# A helical minibinder against a Bacteroidia hemerythrin family protein

A surface leucine sits in the middle of this site on the target, a hemerythrin family protein from Bacteroidia. Around it lie a tyrosine, an arginine, a glutamate, a valine-rich loop and the N-terminus. The structures and outcomes here are a model's view of the interface, and none comes from the lab.

Target sequence: MIVKWTEELTVKNEKLDAEHQKWIQILNNFYEGLRDNKPKESLLELIQEMYDYTKYHFASEEEYMKSVNYPRLAEHQEKHRYFEGRIKEFYDRINDGKLVVSLEVTNFLKTWLINHIKGEDQQYSAHKG

Starting binder, 88 residues: WKYSEKTIFRLKISIFDIYDERIEVGLSEEEVKERLIRLVEEVLKRKGTEKVYELYKEFREKYENGEVEEGLKLLDEIILQMLEEAEQ

Predicted structure:
Amino acid sequence: MIVKWTEELTVKNEKLDAEHQKWIQILNNFYEGLRDNKPKESLLELIQEMYDYTKYHFASEEEYMKSVNYPRLAEHQEKHRYFEGRIKEFYDRINDGKLVVSLEVTNFLKTWLINHIKGEDQQYSAHKG
Amino acid sequence: WKYSEKTIFRLKISIFDIYDERIEVGLSEEEVKERLIRLVEEVLKRKGTEKVYELYKEFREKYENGEVEEGLKLLDEIILQMLEEAEQ
């Protein structure tokens, strides 16, 4: 496991917190797949699941931010599109056989995910509509 | 001479063990850095190619200077290079 959920990560929104917890679980599954030397096809399925869930979760956050008239929605969306693009890049590197240990990838995904929840997501959570 | 695939896989497993212990035992970032550098040094005690040694030199420089992401990228490159040489 590379990331552990703690209550420090709450955005004080039950639905979004549950989505963050599942997002962390999917990241941990990818980490475990790399650690266990899963074949390329299995790793591609895991990174695809992460991409799909990331897009789903970001849509939920953006709907929430719209519902409370969060003023920096567009800025937040730019960060979301950046991370989605990075996941696609990692998919391509796995598919091309250019990712063996992938510590750079897993560290990036963990660091970005945690910093985003603790930083940007706290801002919309603190916003009063 | 070439790297043994078993040695390379053992290096990978040991790296993941360090990260698992970070969560389970609560290793500091400095402790993780020291363990990673020591681990890579022990593997490279054997004769290596110039390419691997140059990558290791960059890895150590970046990692010790706090450029963790670039250091981890170089660690990936070291292991990829070792695997490519084991296949030759």

The binder meets the target with helices 1 and 4. Every swap is in the binder, and each design is built on and compared with the best design so far.

## The contact faces of helices 1 and 4

With isoleucine 15 to histidine and isoleucine 23 to phenylalanine, the prediction looks like a big step backward. Ile15 rests on the target's Leu103, and Ile23 on its Met1 and Ile2. The variant has no reliable pose, so added polarity and added bulk are both only suspects.

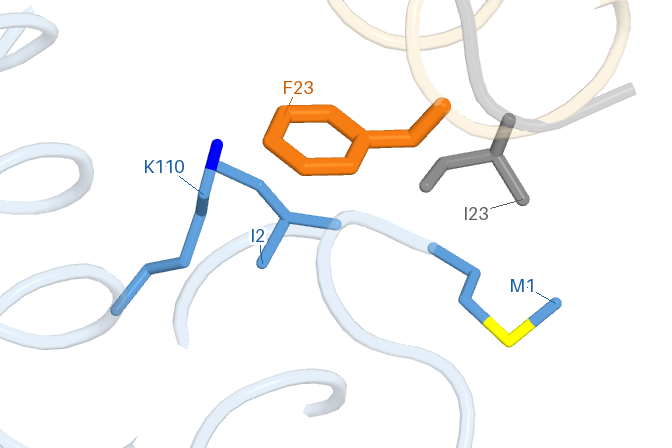
Isoleucine 23 to phenylalanine, overlaid on the earlier pose near Met1, Ile2 and Lys110, with the old side chain gray, the new one orange and target residues blue. Here and below, any dashes link polar atoms that lie close in one sampled model; the text counts only contacts that most of the models share.

When lysine 12 to methionine, phenylalanine 16 to methionine and leucine 72 to lysine are modeled, the complex is strongly destabilized. Its geometry is uncertain, but methionine cannot reproduce Lys12's hydrogen bonds to the target's Asn37 and its Leu34 and Val100 backbone. The design also gives up Phe16's ring against target Tyr31 and Leu72's nonpolar contact with Leu103.

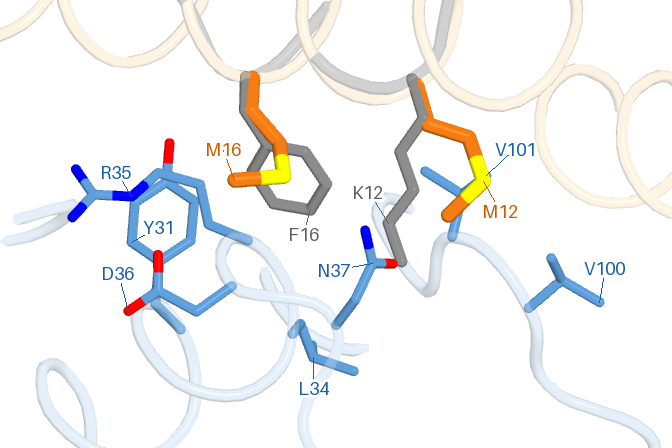
Phenylalanine 16 and lysine 12, each to methionine, overlaid on the earlier pose near Tyr31, Leu34, Arg35 and Asn37.

The leucine 72 to glutamine and isoleucine 79 to valine variant loses predicted affinity. Leu72 lies against the target's Leu103, Glu104 and Asn107, and Ile79 against its Val100 and Val101. No dependable pose emerges, though both swaps plausibly weaken nonpolar packing.

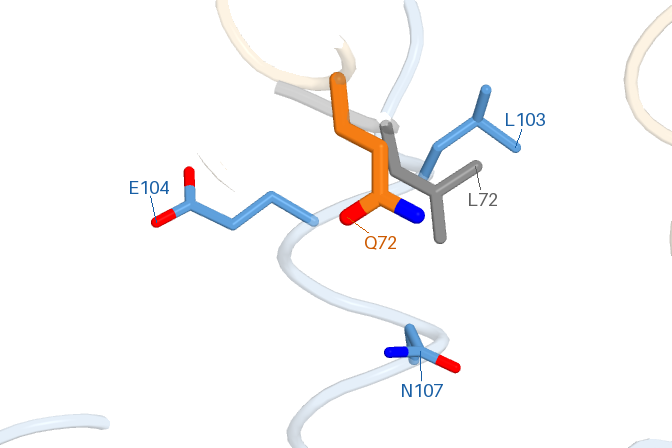
Leucine 72 to glutamine, with target Leu103, Glu104 and Asn107.

Aspartate 20 to asparagine with leucine 72 to glutamate looks far worse in the model, which cannot place the binder with confidence. Asp20 hydrogen-bonds to the target's Tyr31 and forms a salt bridge with its Arg35. Asparagine lacks the charge for that bridge, while Glu72 would bring an acid near target Glu104.

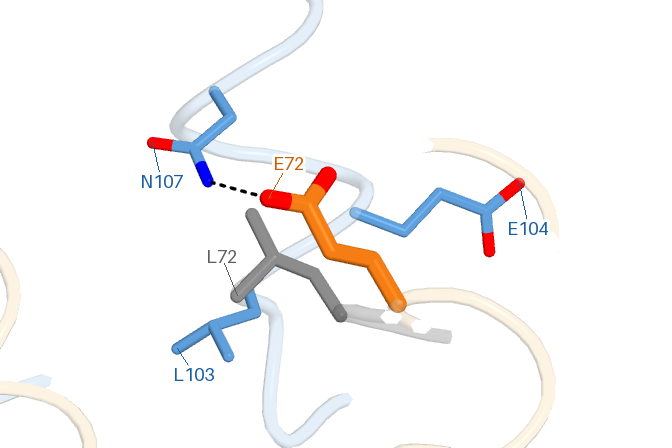
Leucine 72 to glutamate, with target Leu103, Glu104 and Asn107.

Modeling isoleucine 15 to threonine with arginine 22 to leucine greatly destabilizes the complex and leaves its arrangement unclear. Removing Arg22 should ease repulsion from the target's Lys110, so suspicion falls on threonine, which offers target Leu103 less nonpolar surface.

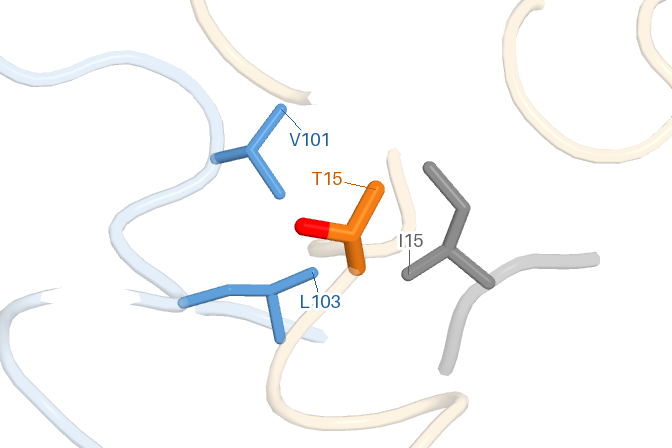
Isoleucine 15 to threonine, overlaid on the earlier pose near Val101 and Leu103.

The leucine 72 to tryptophan and aspartate 76 to histidine variant loses much of its predicted affinity and has no settled pose. Asp76 sits near the like-charged target Glu104, but also touches Val101 and hydrogen-bonds to the Ser102 backbone. Histidine may forfeit that bond, and tryptophan may overfill Leu72's space.

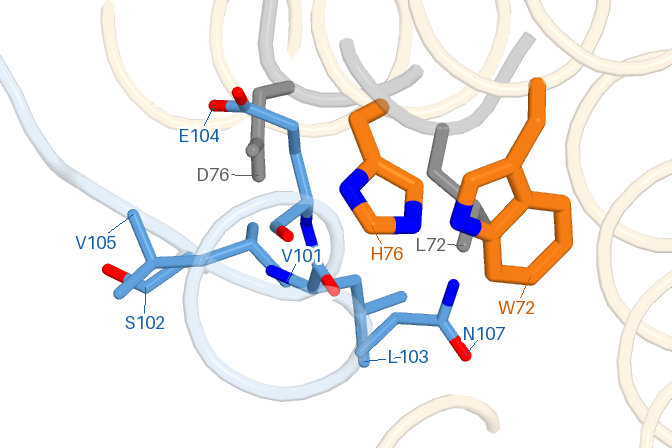
Aspartate 76 to histidine and leucine 72 to tryptophan, overlaid on the earlier pose near Ser102, Leu103, Glu104 and Asn107.

Phenylalanine 16 to tyrosine with leucine 72 to aspartate looks like a major computed setback, with no trustworthy geometry. Phe16 nestles among the target's Tyr31, Leu34, Arg35 and Val101, where a hydroxyl may not fit. Aspartate would trade Leu72's packing for a charge beside target Glu104.

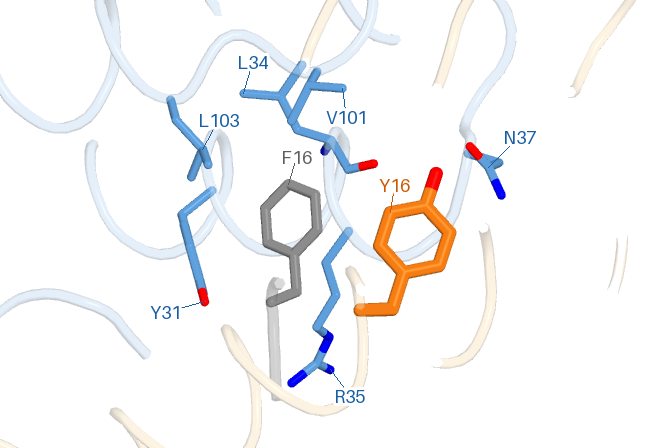
Phenylalanine 16 to tyrosine, overlaid on the earlier pose near Tyr31, Leu34, Arg35 and Val101.

When isoleucine 15 to threonine and leucine 75 to phenylalanine are modeled, the complex is destabilized and its pose doubtful. Ile15 packs against the target's Leu103, which Leu75 only grazes. Threonine recurring in a weaker design hints that position 15 prefers a fully nonpolar side chain.

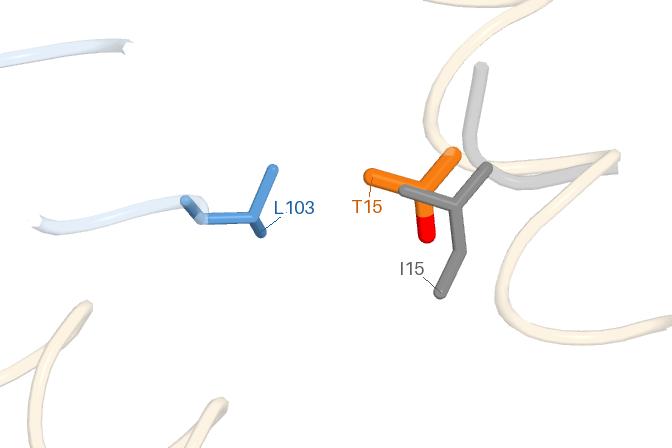
Isoleucine 15 to threonine, with target Leu103.

The lysine 12 to aspartate and leucine 80 to lysine variant suffers a large drop in predicted affinity. Without a credible pose the cause is open. Aspartate is short and cannot donate Lys12's hydrogen bonds, and Lys80 puts a charge where leucine meets the target's Val100.

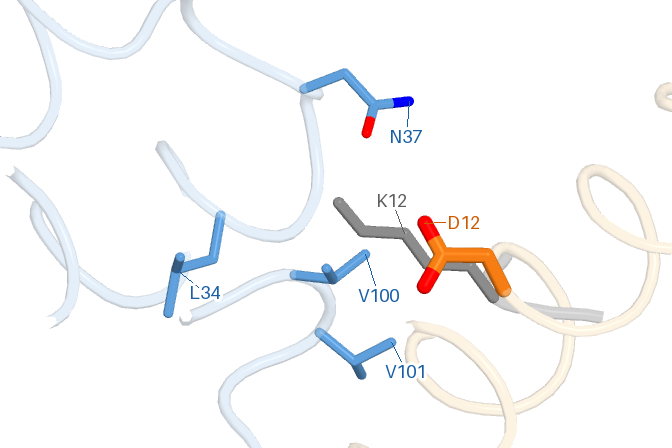
Lysine 12 to aspartate, overlaid on the earlier pose near Leu34, Asn37, Val100 and Val101.

Lysine 12 to arginine, phenylalanine 16 to tyrosine and leucine 80 to proline together look much worse in the prediction, with placement again uncertain. Arginine keeps the charge but may not match lysine's hydrogen-bond geometry, tyrosine adds a hydroxyl to a nonpolar contact, and proline can break helix 4.

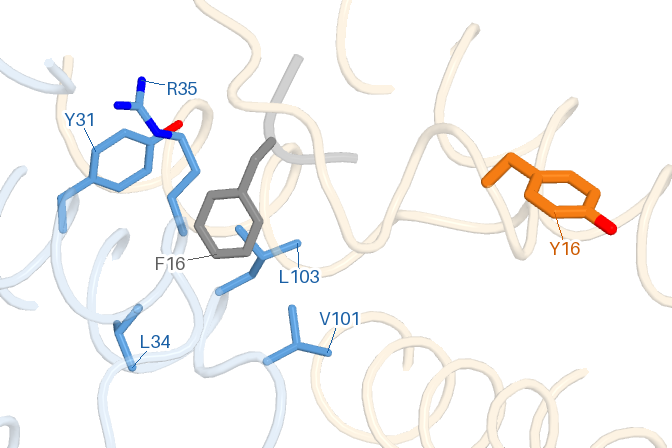
Phenylalanine 16 to tyrosine, overlaid on the earlier pose near Tyr31, Leu34, Arg35 and Val101.

## Around the target's Glu104 and Asn107

Modeling arginine 22 to alanine with glutamate 69 to glutamine stabilizes the complex. Glu69 hardly reaches the target, whereas neutral Gln69 hydrogen-bonds to its Asn107 and Glu104 backbone and leans on Phe108. Ala22 makes no lasting contact but removes the positive charge near target Lys110. Either change may help, and both carry forward.

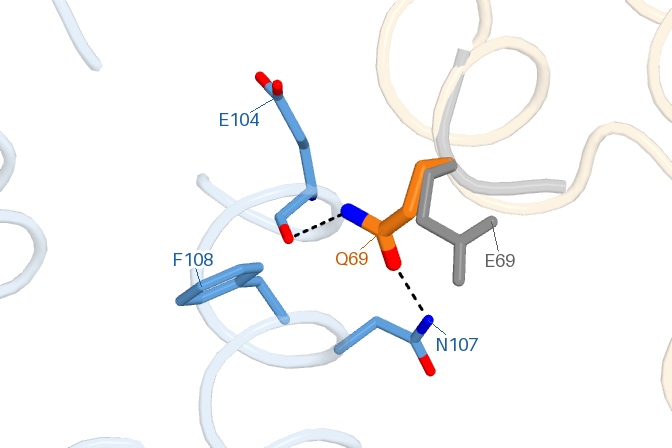
Glutamate 69 to glutamine, with target Glu104, Asn107 and Phe108.

The lysine 73 to arginine and leucine 80 to glycine variant gains predicted affinity, and both swaps are kept. Arg73 lies against the target's Glu104 as lysine did, and position 80 only brushes Val100 before and after. The binder's Ile23 newly reaches target Val3, but the contacts explain little of the gain.

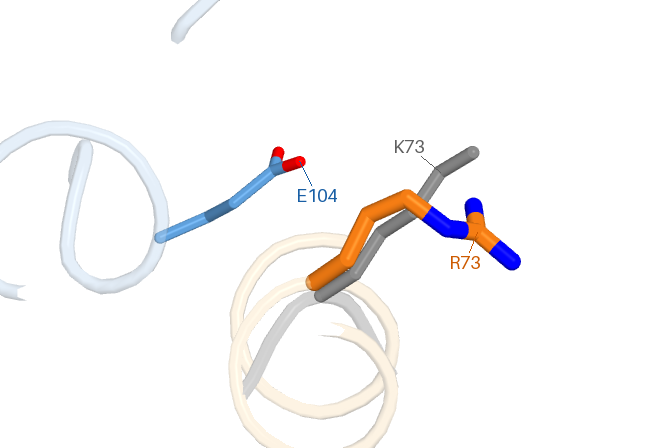
Lysine 73 to arginine, with target Glu104.

Leucine 72 to glutamine with isoleucine 79 to valine, tried on this newer background, looks like a large step backward in the model. Val79 still touches the target's Val101, but Gln72 meets Glu104 and Asn107 and loses leucine's contact with Leu103. Across the interface, the binder's Tyr19 leaves target Ile2 and Tyr31, and Asp20 loses its hydrogen bond to the Met1 backbone. Leu72 may therefore help seat the whole binder.

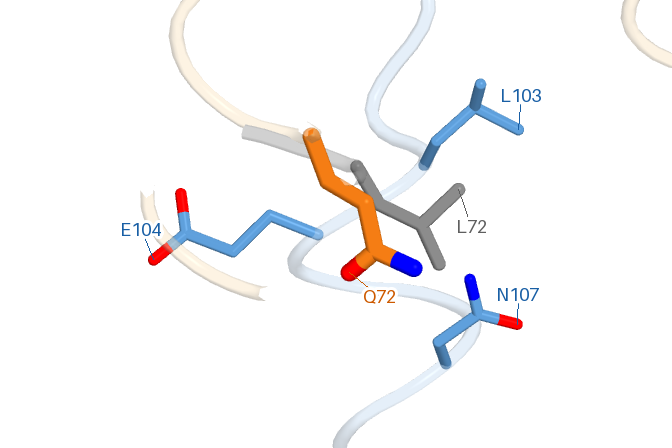
Leucine 72 to glutamine, with target Leu103, Glu104 and Asn107.

When valine 25 to asparagine and glutamine 69 to glutamate are modeled, the complex is destabilized. Position 25 stays clear of the target. Glu69 gains a salt bridge with the target's Arg86, but sits near Glu104's like charge and loses glutamine's hydrogen bonds to Asn107 and the backbone of Glu104 and Phe108. The neutral amide appears to be worth more than the salt bridge.

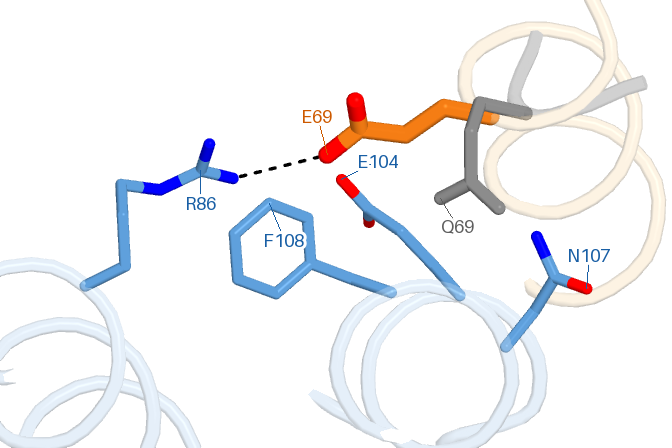
Glutamine 69 to glutamate, with target Arg86, Glu104, Asn107 and Phe108.

The isoleucine 15 to methionine and leucine 72 to arginine variant loses a great deal of predicted affinity and has no convincing pose. Both original residues touch the target's Leu103. A flexible chain and a charged one probably cover it less snugly, even with acidic Glu104 nearby to attract arginine.

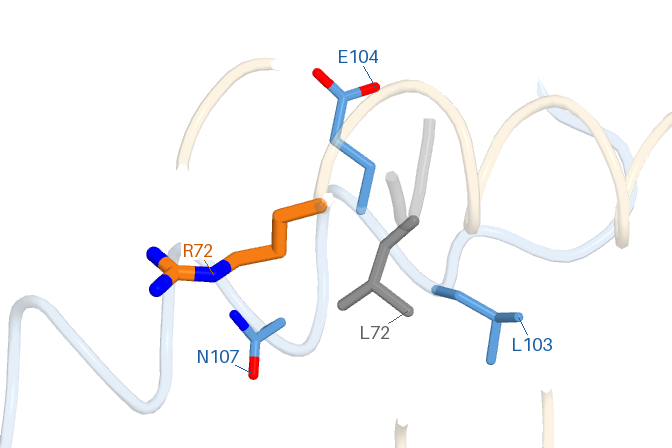
Leucine 72 to arginine, overlaid on the earlier pose near Leu103, Glu104 and Asn107.

## Helix 1 and the margins of the site

Isoleucine 13 to arginine with isoleucine 23 to valine looks like an improvement in the prediction, and both swaps stay. Position 13 has no persistent target contact in either form. Val23 holds the target's Met1 and Ile2 but gives up Val3 and Lys4, so the contacts do not account for the gain.

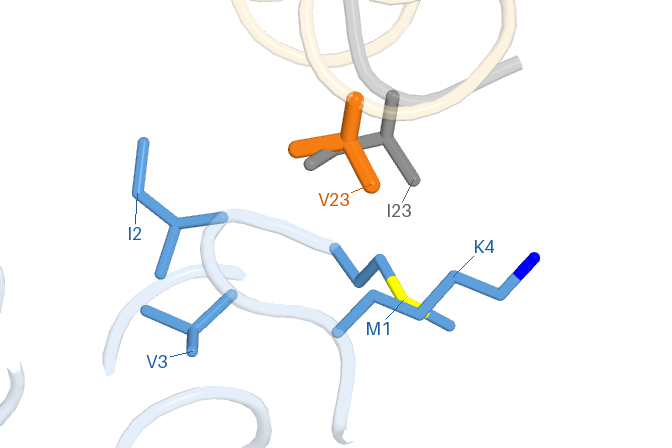
Isoleucine 23 to valine, with target Met1, Ile2, Val3 and Lys4.

When phenylalanine 9 to lysine, leucine 74 to valine and glutamate 84 to leucine are modeled, the complex is essentially unaffected. None of these positions engages the target steadily before or after, which fits the result. The best design so far is unchanged.

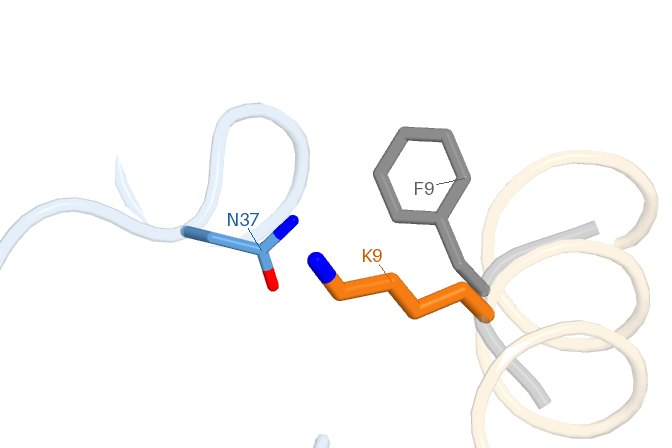
Phenylalanine 9 to lysine, with target Asn37.

The leucine 11 to phenylalanine, tyrosine 19 to tryptophan and glutamate 84 to leucine variant gains predicted affinity, and all its swaps are kept. Trp19 retains tyrosine's contacts with the target's Ile2 and Tyr31, and its larger ring also reaches Leu103 and Thr106. The binder's Phe16 now touches Leu103 too, and Arg13 meets target Arg35. Positions 11 and 84 stay off the interface, making tryptophan the likeliest contributor, though it is not tested alone.

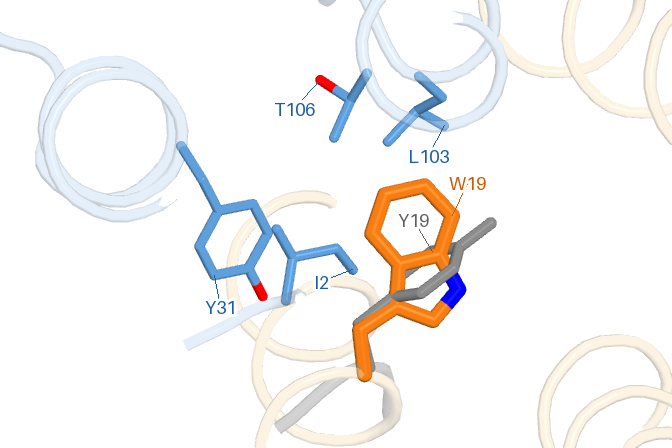
Tyrosine 19 to tryptophan, with target Ile2, Tyr31, Leu103 and Thr106.

## The whole interface

That design is the best overall, with a confidently modeled interface and a far better prediction than the start. It carries Phe11, Arg13, Trp19, Ala22, Val23, Gln69, Arg73, Gly80 and Leu84.

Final binder: WKYSEKTIFRFKRSIFDIWDEAVEVGLSEEEVKERLIRLVEEVLKRKGTEKVYELYKEFREKYENGEVQEGLRLLDEIIGQMLLEAEQ

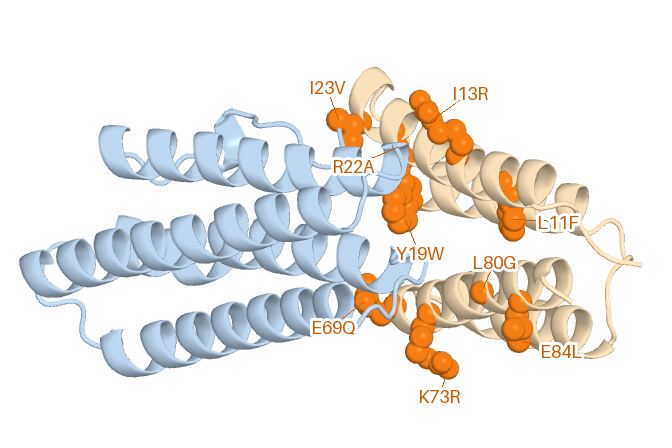
The final complex, with the target pale blue, the binder pale orange and side chains that differ from the start as orange spheres.

The predictions favor a nonpolar collar around the target's Leu103, made from the binder's Ile15, Phe16, Trp19, Leu72 and Leu75. Position 19 suits a large aromatic that spans to target Ile2 and Tyr31. At the edges, branched Val23 meets the target's N-terminus and Ile79 meets its Val101.

The favored polar groups are Lys12 for the target's Leu34 backbone and Asn37, Asp20 for its Tyr31 and Arg35, Asp76 for the backbone around Leu103, and neutral Gln69 for Asn107 and nearby backbone.

The models argue against an acid at 69 and against replacing Lys12, Ile15, Phe16 or Leu72, where polar, charged and bulkier substitutes all appear in weaker designs. Every swap comes with companions, so these preferences are inferences about combinations.